# Redesigning a minibinder against a bacterial head-tail adaptor protein

Our target is a bacterial head-tail adaptor protein: MEPDFLALMPHTVTVEPLTGRDDYGRPTYGAAVQYRARVVGKQRLVRAADGAERVSATTVYVAGAPGIGPEDRITLPDGSQPPVLAVSRVPDERGAHHEVVYCG

Our starting binder is: GLREQIRTLEYIKSSIQRAGRPSRTDIRLAKILIKAAKSPTVKKMLKILYRAMKKQRPAQIIVFIIDMTIDEAEEELRRLQ

Computed backbone of the complex, before any changes:
Amino acid sequence: MEPDFLALMPHTVTVEPLTGRDDYGRPTYGAAVQYRARVVGKQRLVRAADGAERVSATTVYVAGAPGIGPEDRITLPDGSQPPVLAVSRVPDERGAHHEVVYCG
Amino acid sequence: GLREQIRTLEYIKSSIQRAGRPSRTDIRLAKILIKAAKSPTVKKMLKILYRAMKKQRPAQIIVFIIDMTIDEAEEELRRLQ
């Protein structure tokens, strides 16, 4: 990712990928990975992974396209862990440029 | 001021979304915004926008830069009130 674009991403978020569920149906997560990001508190209507329209309270623009999924756990700079409602991948001339993670 | 800069950025964004690329007028407006900007942070973001427009980056990338610049300008405007 070029320096100009990284300069627009002053925050760091932590993502723990879903790895499965325990005997009680609770999600289990893999190793935490940090990503450069920009976290914006704007209300937006999005179509969630289950097809329902939901209100996103927080949008996270993630550097690169790491493949964040809707069942992954994201930790924002304030320590909160809102649900991931939807993820969009934004391409450029070379392929995937960044991801937009819409959080509840 | 910041309000006028936000309005100009919204105009440029709409123009790019309609045309699929920045026009010569859009690029000229971005250069004017750089000269007028008082905020070091907003000025830096406008320079990034201008470079992306001159390089003819994909419209969605240019629009992303515009959106981030508007968000910063709006936050700075709130701090002035």

Every structure and binding outcome here comes from prediction, and none has been measured.

## E4R + F64L

We begin with two substitutions. Binder E4, in helix 1, has no steady contact with the target, while F64, in helix 4, rests against the target's F5, L8, Y61 and H98. In the prediction, E4R + F64L appears beneficial to binding, so it becomes our reference, the best design so far.

R4 makes no steady contact either. L64 trades target L8 for V90, and binder M68 now reaches target L8 and M9. Perhaps the smaller leucine lets the helix settle, though we cannot separate the two substitutions.

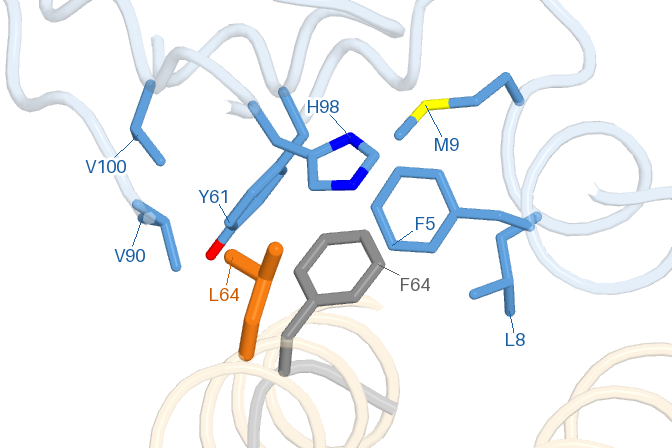
F64L near target F5, Y61, V90 and H98, with the old side chain gray, the new one orange and target residues blue. The close-ups each come from a single predicted structure, whose polar contacts are dashed; the text follows the consensus of the predictions, so the two can differ.

## E75F

Further along helix 4, binder E75 lies against target V40. E75F makes predicted binding weaker than in the reference.

The phenylalanine only grazes target G41, and binder L64 and M68 lose target V90 and M9, respectively. The ring seemingly finds no pocket to bury itself in.

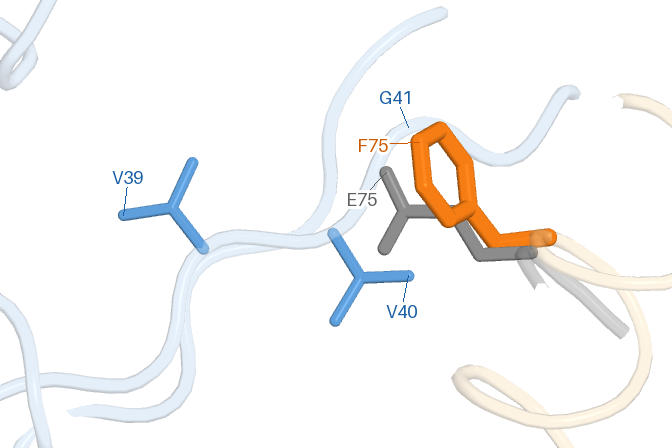
E75F beside target V39, V40 and G41.

## E72I

Binder E72, also in helix 4, forms a salt bridge with target R38. Carrying E72I, the binder is predicted to be impaired relative to the reference.

Isoleucine still touches R38 but cannot hydrogen-bond to it, and binder M45, L64 and I65 each lose some packing. We might infer that this spot prefers a polar side chain.

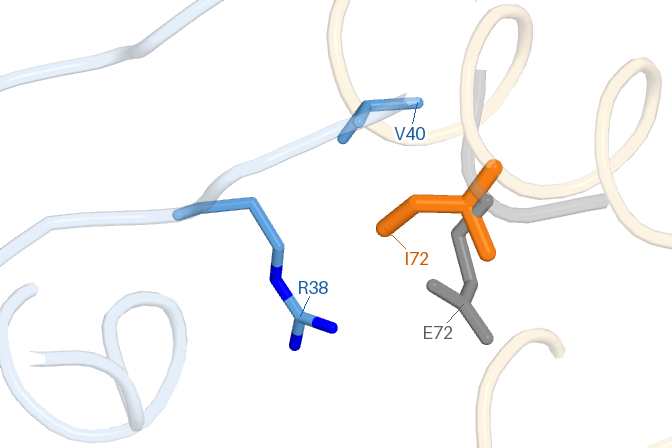
E72I beside target R38 and V40.

## I48M

Now to helix 3, where binder I48 sits against target D4 and L8. For I48M, the modelled result is a large regression from the reference.

Methionine touches the same residues, though binder L64 and M68 again lose target V90 and M9. The local contacts don't explain so large a drop; possibly the stiffer, branched isoleucine fits better.

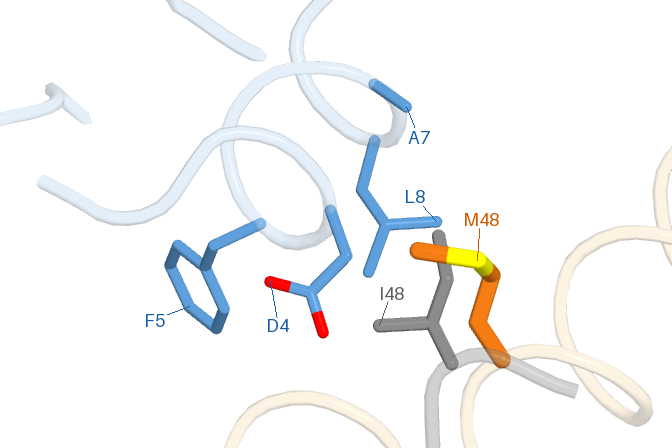
I48M among target D4, F5, A7 and L8.

## E72R + E74D

Binder E72 and E74 form salt bridges from helix 4 to target R38 and K42, respectively. In the E72R + E74D variant, the predicted hold on the target is about unchanged, and we keep the reference.

Yet R72 puts a positive charge near R38, and the shorter D74 has no steady partner. Apparently neither bridge is essential, perhaps because water competes for exposed charges.

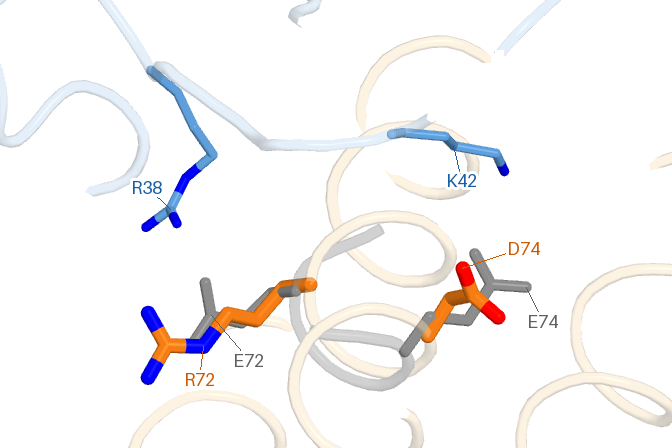
E72R + E74D with target R38 and K42.

## K44L + R51E

Back in helix 3, binder K44 brushes target A7, and R51 forms a salt bridge with target D4. K44L + R51E appears strongly detrimental to predicted binding.

Neither new residue keeps a steady contact. Replacing the positive partner of D4 with another acid is the likelier cause, although K44L may contribute.

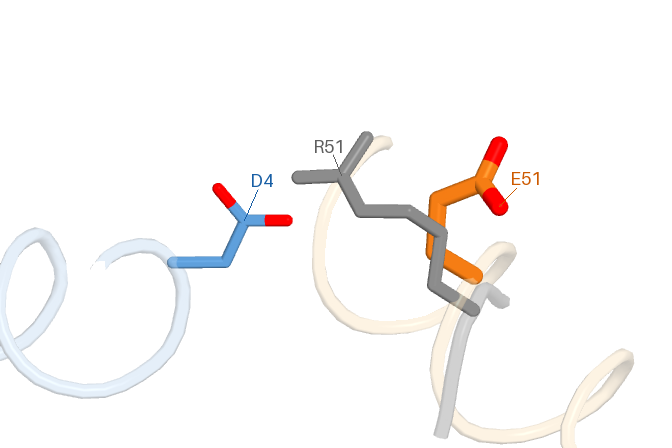
R51E opposite target D4.

## I65L + E74Y

In helix 4, binder I65 leans on target L8, and E74 pairs with target K42. I65L + E74Y makes computed binding weaker than in the reference.

L65 touches target F5 instead, Y74 finds no steady partner, and binder M45, L64 and M68 shed contacts. Since losing the K42 bridge was tolerated earlier, altered packing at 65 is a suspect, but the tyrosine could also be responsible.

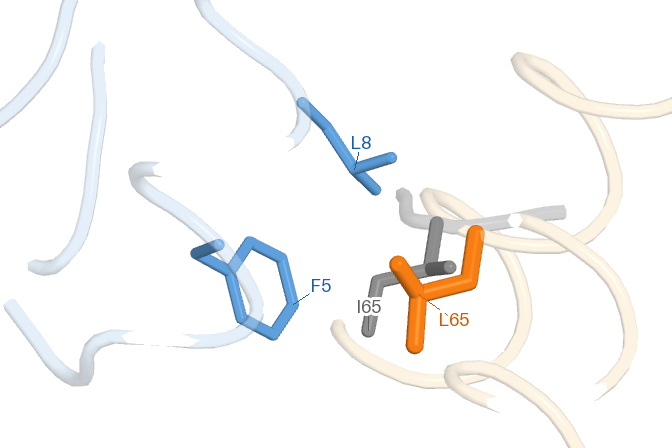
I65L beside target F5 and L8.

## I48Q + I65K

Binder I48 and I65 both contact target L8, from helices 3 and 4. Carrying I48Q + I65K, the binder is predicted to be severely impaired relative to the reference.

The model cannot place this binder with confidence, so we have no new contacts to read. Plausibly, polar and charged side chains ruin the hydrophobic seat for L8.

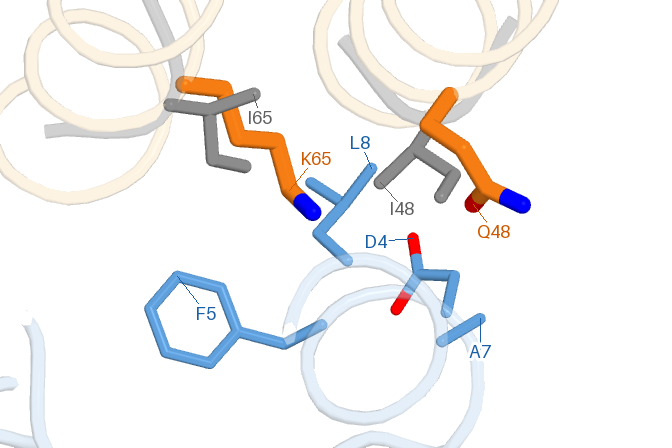
I48Q + I65K with target D4, F5, A7 and L8.

## E72Q

We return to binder E72 and its salt bridge with target R38. For E72Q, the prediction is an improvement on the reference, and we carry it forward alongside E4R + F64L.

Glutamine hydrogen-bonds to R38, and binder E75 gains a hydrogen bond to the backbone of target G41. Glutamate, glutamine and arginine all being workable here, unlike isoleucine, suggests that polarity matters more than charge.

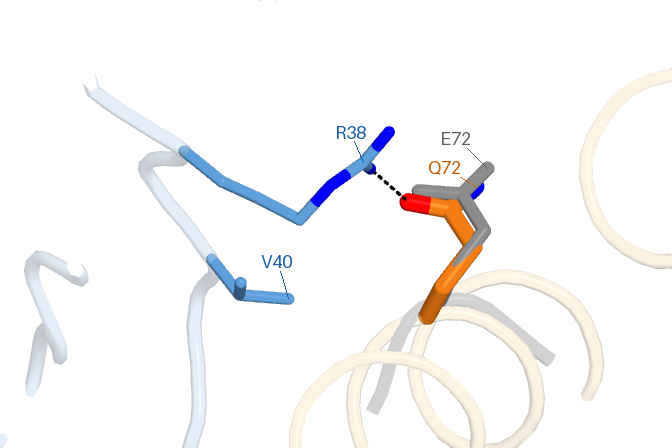
E72Q beside target R38 and V40.

## I48M in the E72Q background

In our new reference, binder I48 still touches target D4 and L8. In the I48M variant, the modelled hold on the target is much weaker.

Methionine keeps both partners, and nothing shifts elsewhere, so the contacts offer no explanation. The repeated penalty suggests that shape matters at 48 beyond simple hydrophobicity.

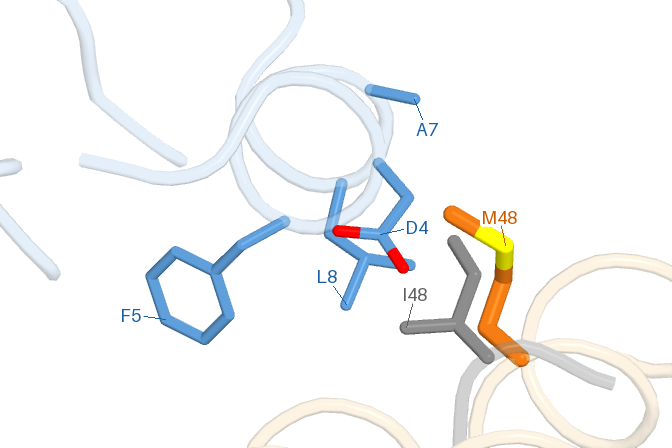
I48M among target D4, F5, A7 and L8.

## I48W + R57N

Here we change binder I48, against target D4 and L8, together with R57, which bridges to target E2 from the loop before helix 4. I48W + R57N appears detrimental to binding in the model.

Tryptophan adds target A7, while N57 loses the bridge and only skims target D4. Binder K55, I61 and D67 gain contacts, but M68 loses target F5. The gains seem not to offset the bulky ring, the missing charge, or both.

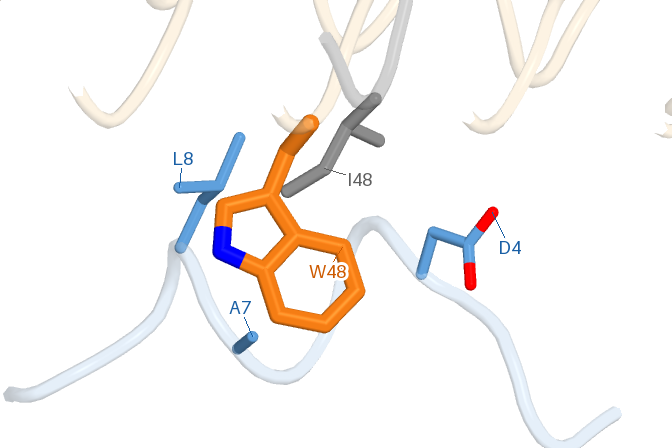
I48W beside target D4, A7 and L8.

## R51N + E74L

Binder R51 and E74 form salt bridges with target D4 and K42, respectively. R51N + E74L makes predicted binding far weaker than in the reference.

N51 hardly reaches D4, L74 has no steady contact, and binder D71 loses its bridge to target R44. Both designs that remove R51 fare very poorly, which points to the D4 bridge, although neither isolates it.

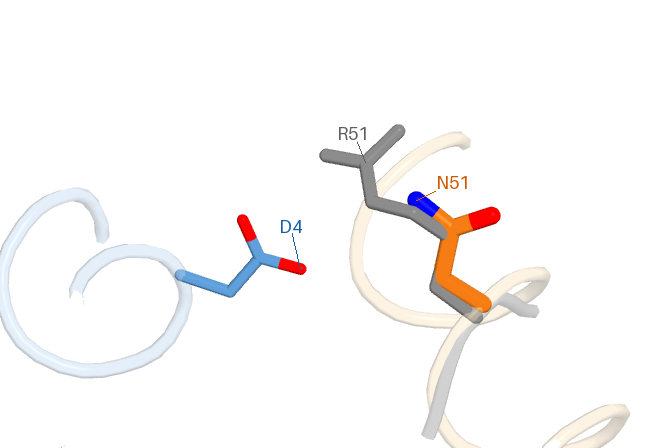
R51N opposite target D4.

## Q60S

Near the start of helix 4, binder Q60 lies against target V90 and P91. Carrying Q60S, the binder is essentially unchanged in predicted binding, so the reference stays.

Serine gives up that packing but hydrogen-bonds to the backbone of P91, and the two effects may roughly cancel.

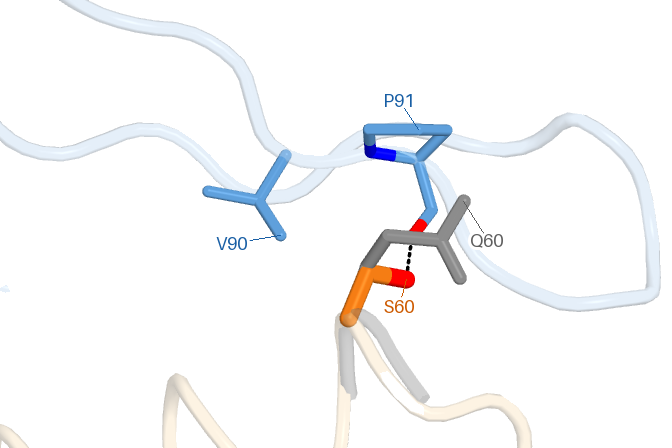
Q60S beside target V90 and P91.

## T41S + R57A

Binder T41, in helix 3, just grazes target R38, while R57 pairs with target E2. For T41S + R57A, we get a computed regression from the reference.

Neither smaller residue makes a steady contact, and binder M68 loses target F5. Because T41 touched so little, the lost salt bridge is the more plausible reason.

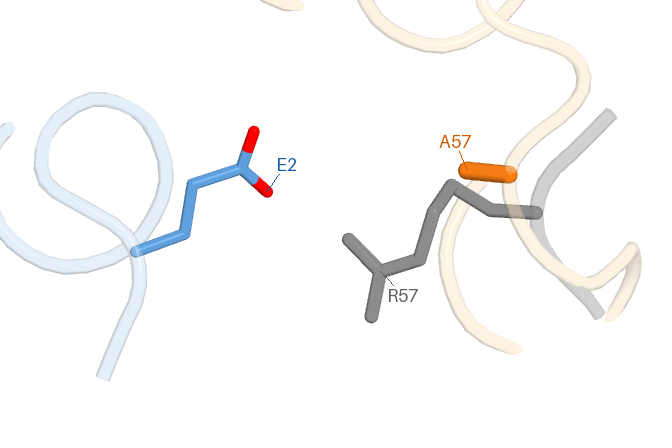
R57A opposite target E2.

## R57L + D71M

Binder R57 bridges to target E2. Binder D71, in helix 4, touches target V40, forms salt bridges with K42 and R44, and hydrogen-bonds to Y61. In the R57L + D71M variant, the predicted hold on the target is far weaker.

L57 touches E2 without matching its charge. M71 lies against target V40, K42, T59 and Y61 without the polar bonds, and binder M68 loses target F5 and M9. The missing arginine may hurt, and the long methionine may crowd this surface.

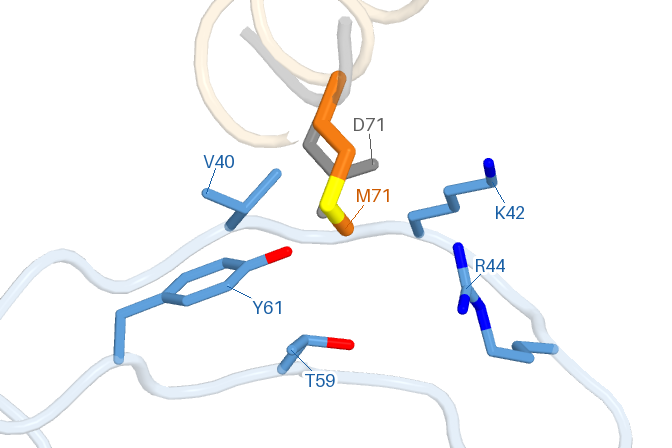
D71M among target V40, K42, R44, T59 and Y61.

## L64N + D71A

Binder L64 sits against target F5, Y61, V90 and H98, while D71 has its contacts with target V40, K42, R44 and Y61. In the prediction, L64N + D71A appears strongly beneficial to binding, and it becomes the reference.

N64 stays against Y61 and H98 and now hydrogen-bonds to H98. A71 touches only V40, and binder R57 gains a bridge to target D92. So the polar bonds of D71 are dispensable here, even with binder E75 and R78 also losing their hydrogen bonds to target G41. The bond to H98 may help, as may a smaller residue at 71, but we cannot divide the credit.

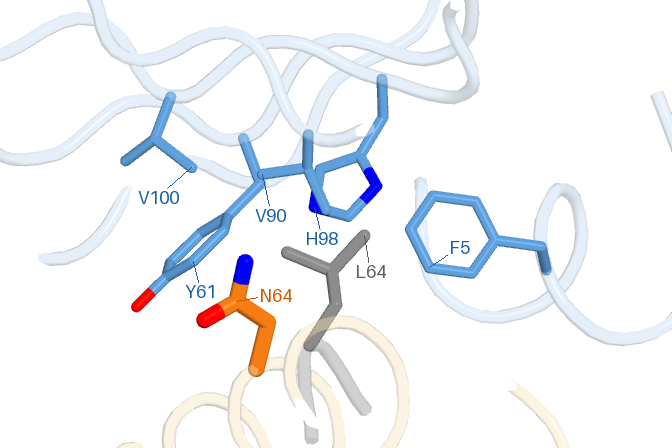
L64N among target F5, Y61, V90, H98 and V100.

## The resulting binder

Our best design overall carries E4R + F64N + D71A + E72Q. It is predicted to bind far better than the start, with a confidently modelled interface.

Its sequence is: GLRRQIRTLEYIKSSIQRAGRPSRTDIRLAKILIKAAKSPTVKKMLKILYRAMKKQRPAQIIVNIIDMTIAQAEEELRRLQ

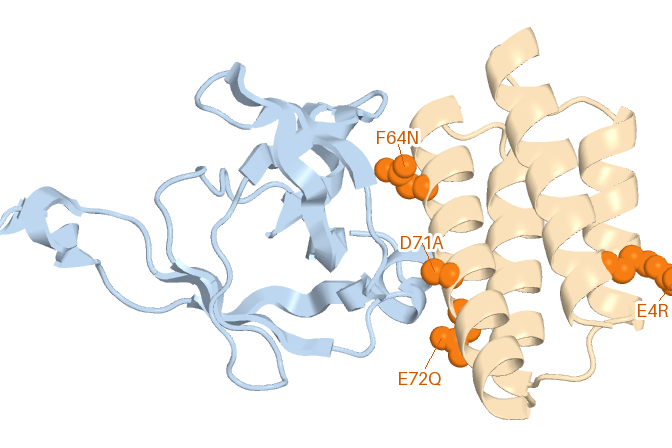
The final complex, with the target pale blue, the binder pale orange and side chains that differ from the start as orange spheres.

## What this target wants

The predictions favor hydrophobic cover for target F5 and L8, supplied by binder M45, I48, I61, I65 and M68. Isoleucine is preferred at 48, where even methionine is costly. They also favor arginines at binder 51 and 57, facing target D4 and the acidic E2, D92 and E93, though that evidence comes from paired substitutions.

Along helix 4, they favor asparagine at 64, bonding to target H98, together with alanine at 71 against target V40, and a neutral, polar glutamine at 72 for target R38. Binder 60 accepts glutamine or serine, and the bridge from 74 to target K42 seems optional.

The predictions argue against polar replacements around target L8, removing either arginine, and large hydrophobic side chains at binder 71, 72, 74 or 75, with only 72 and 75 tested alone.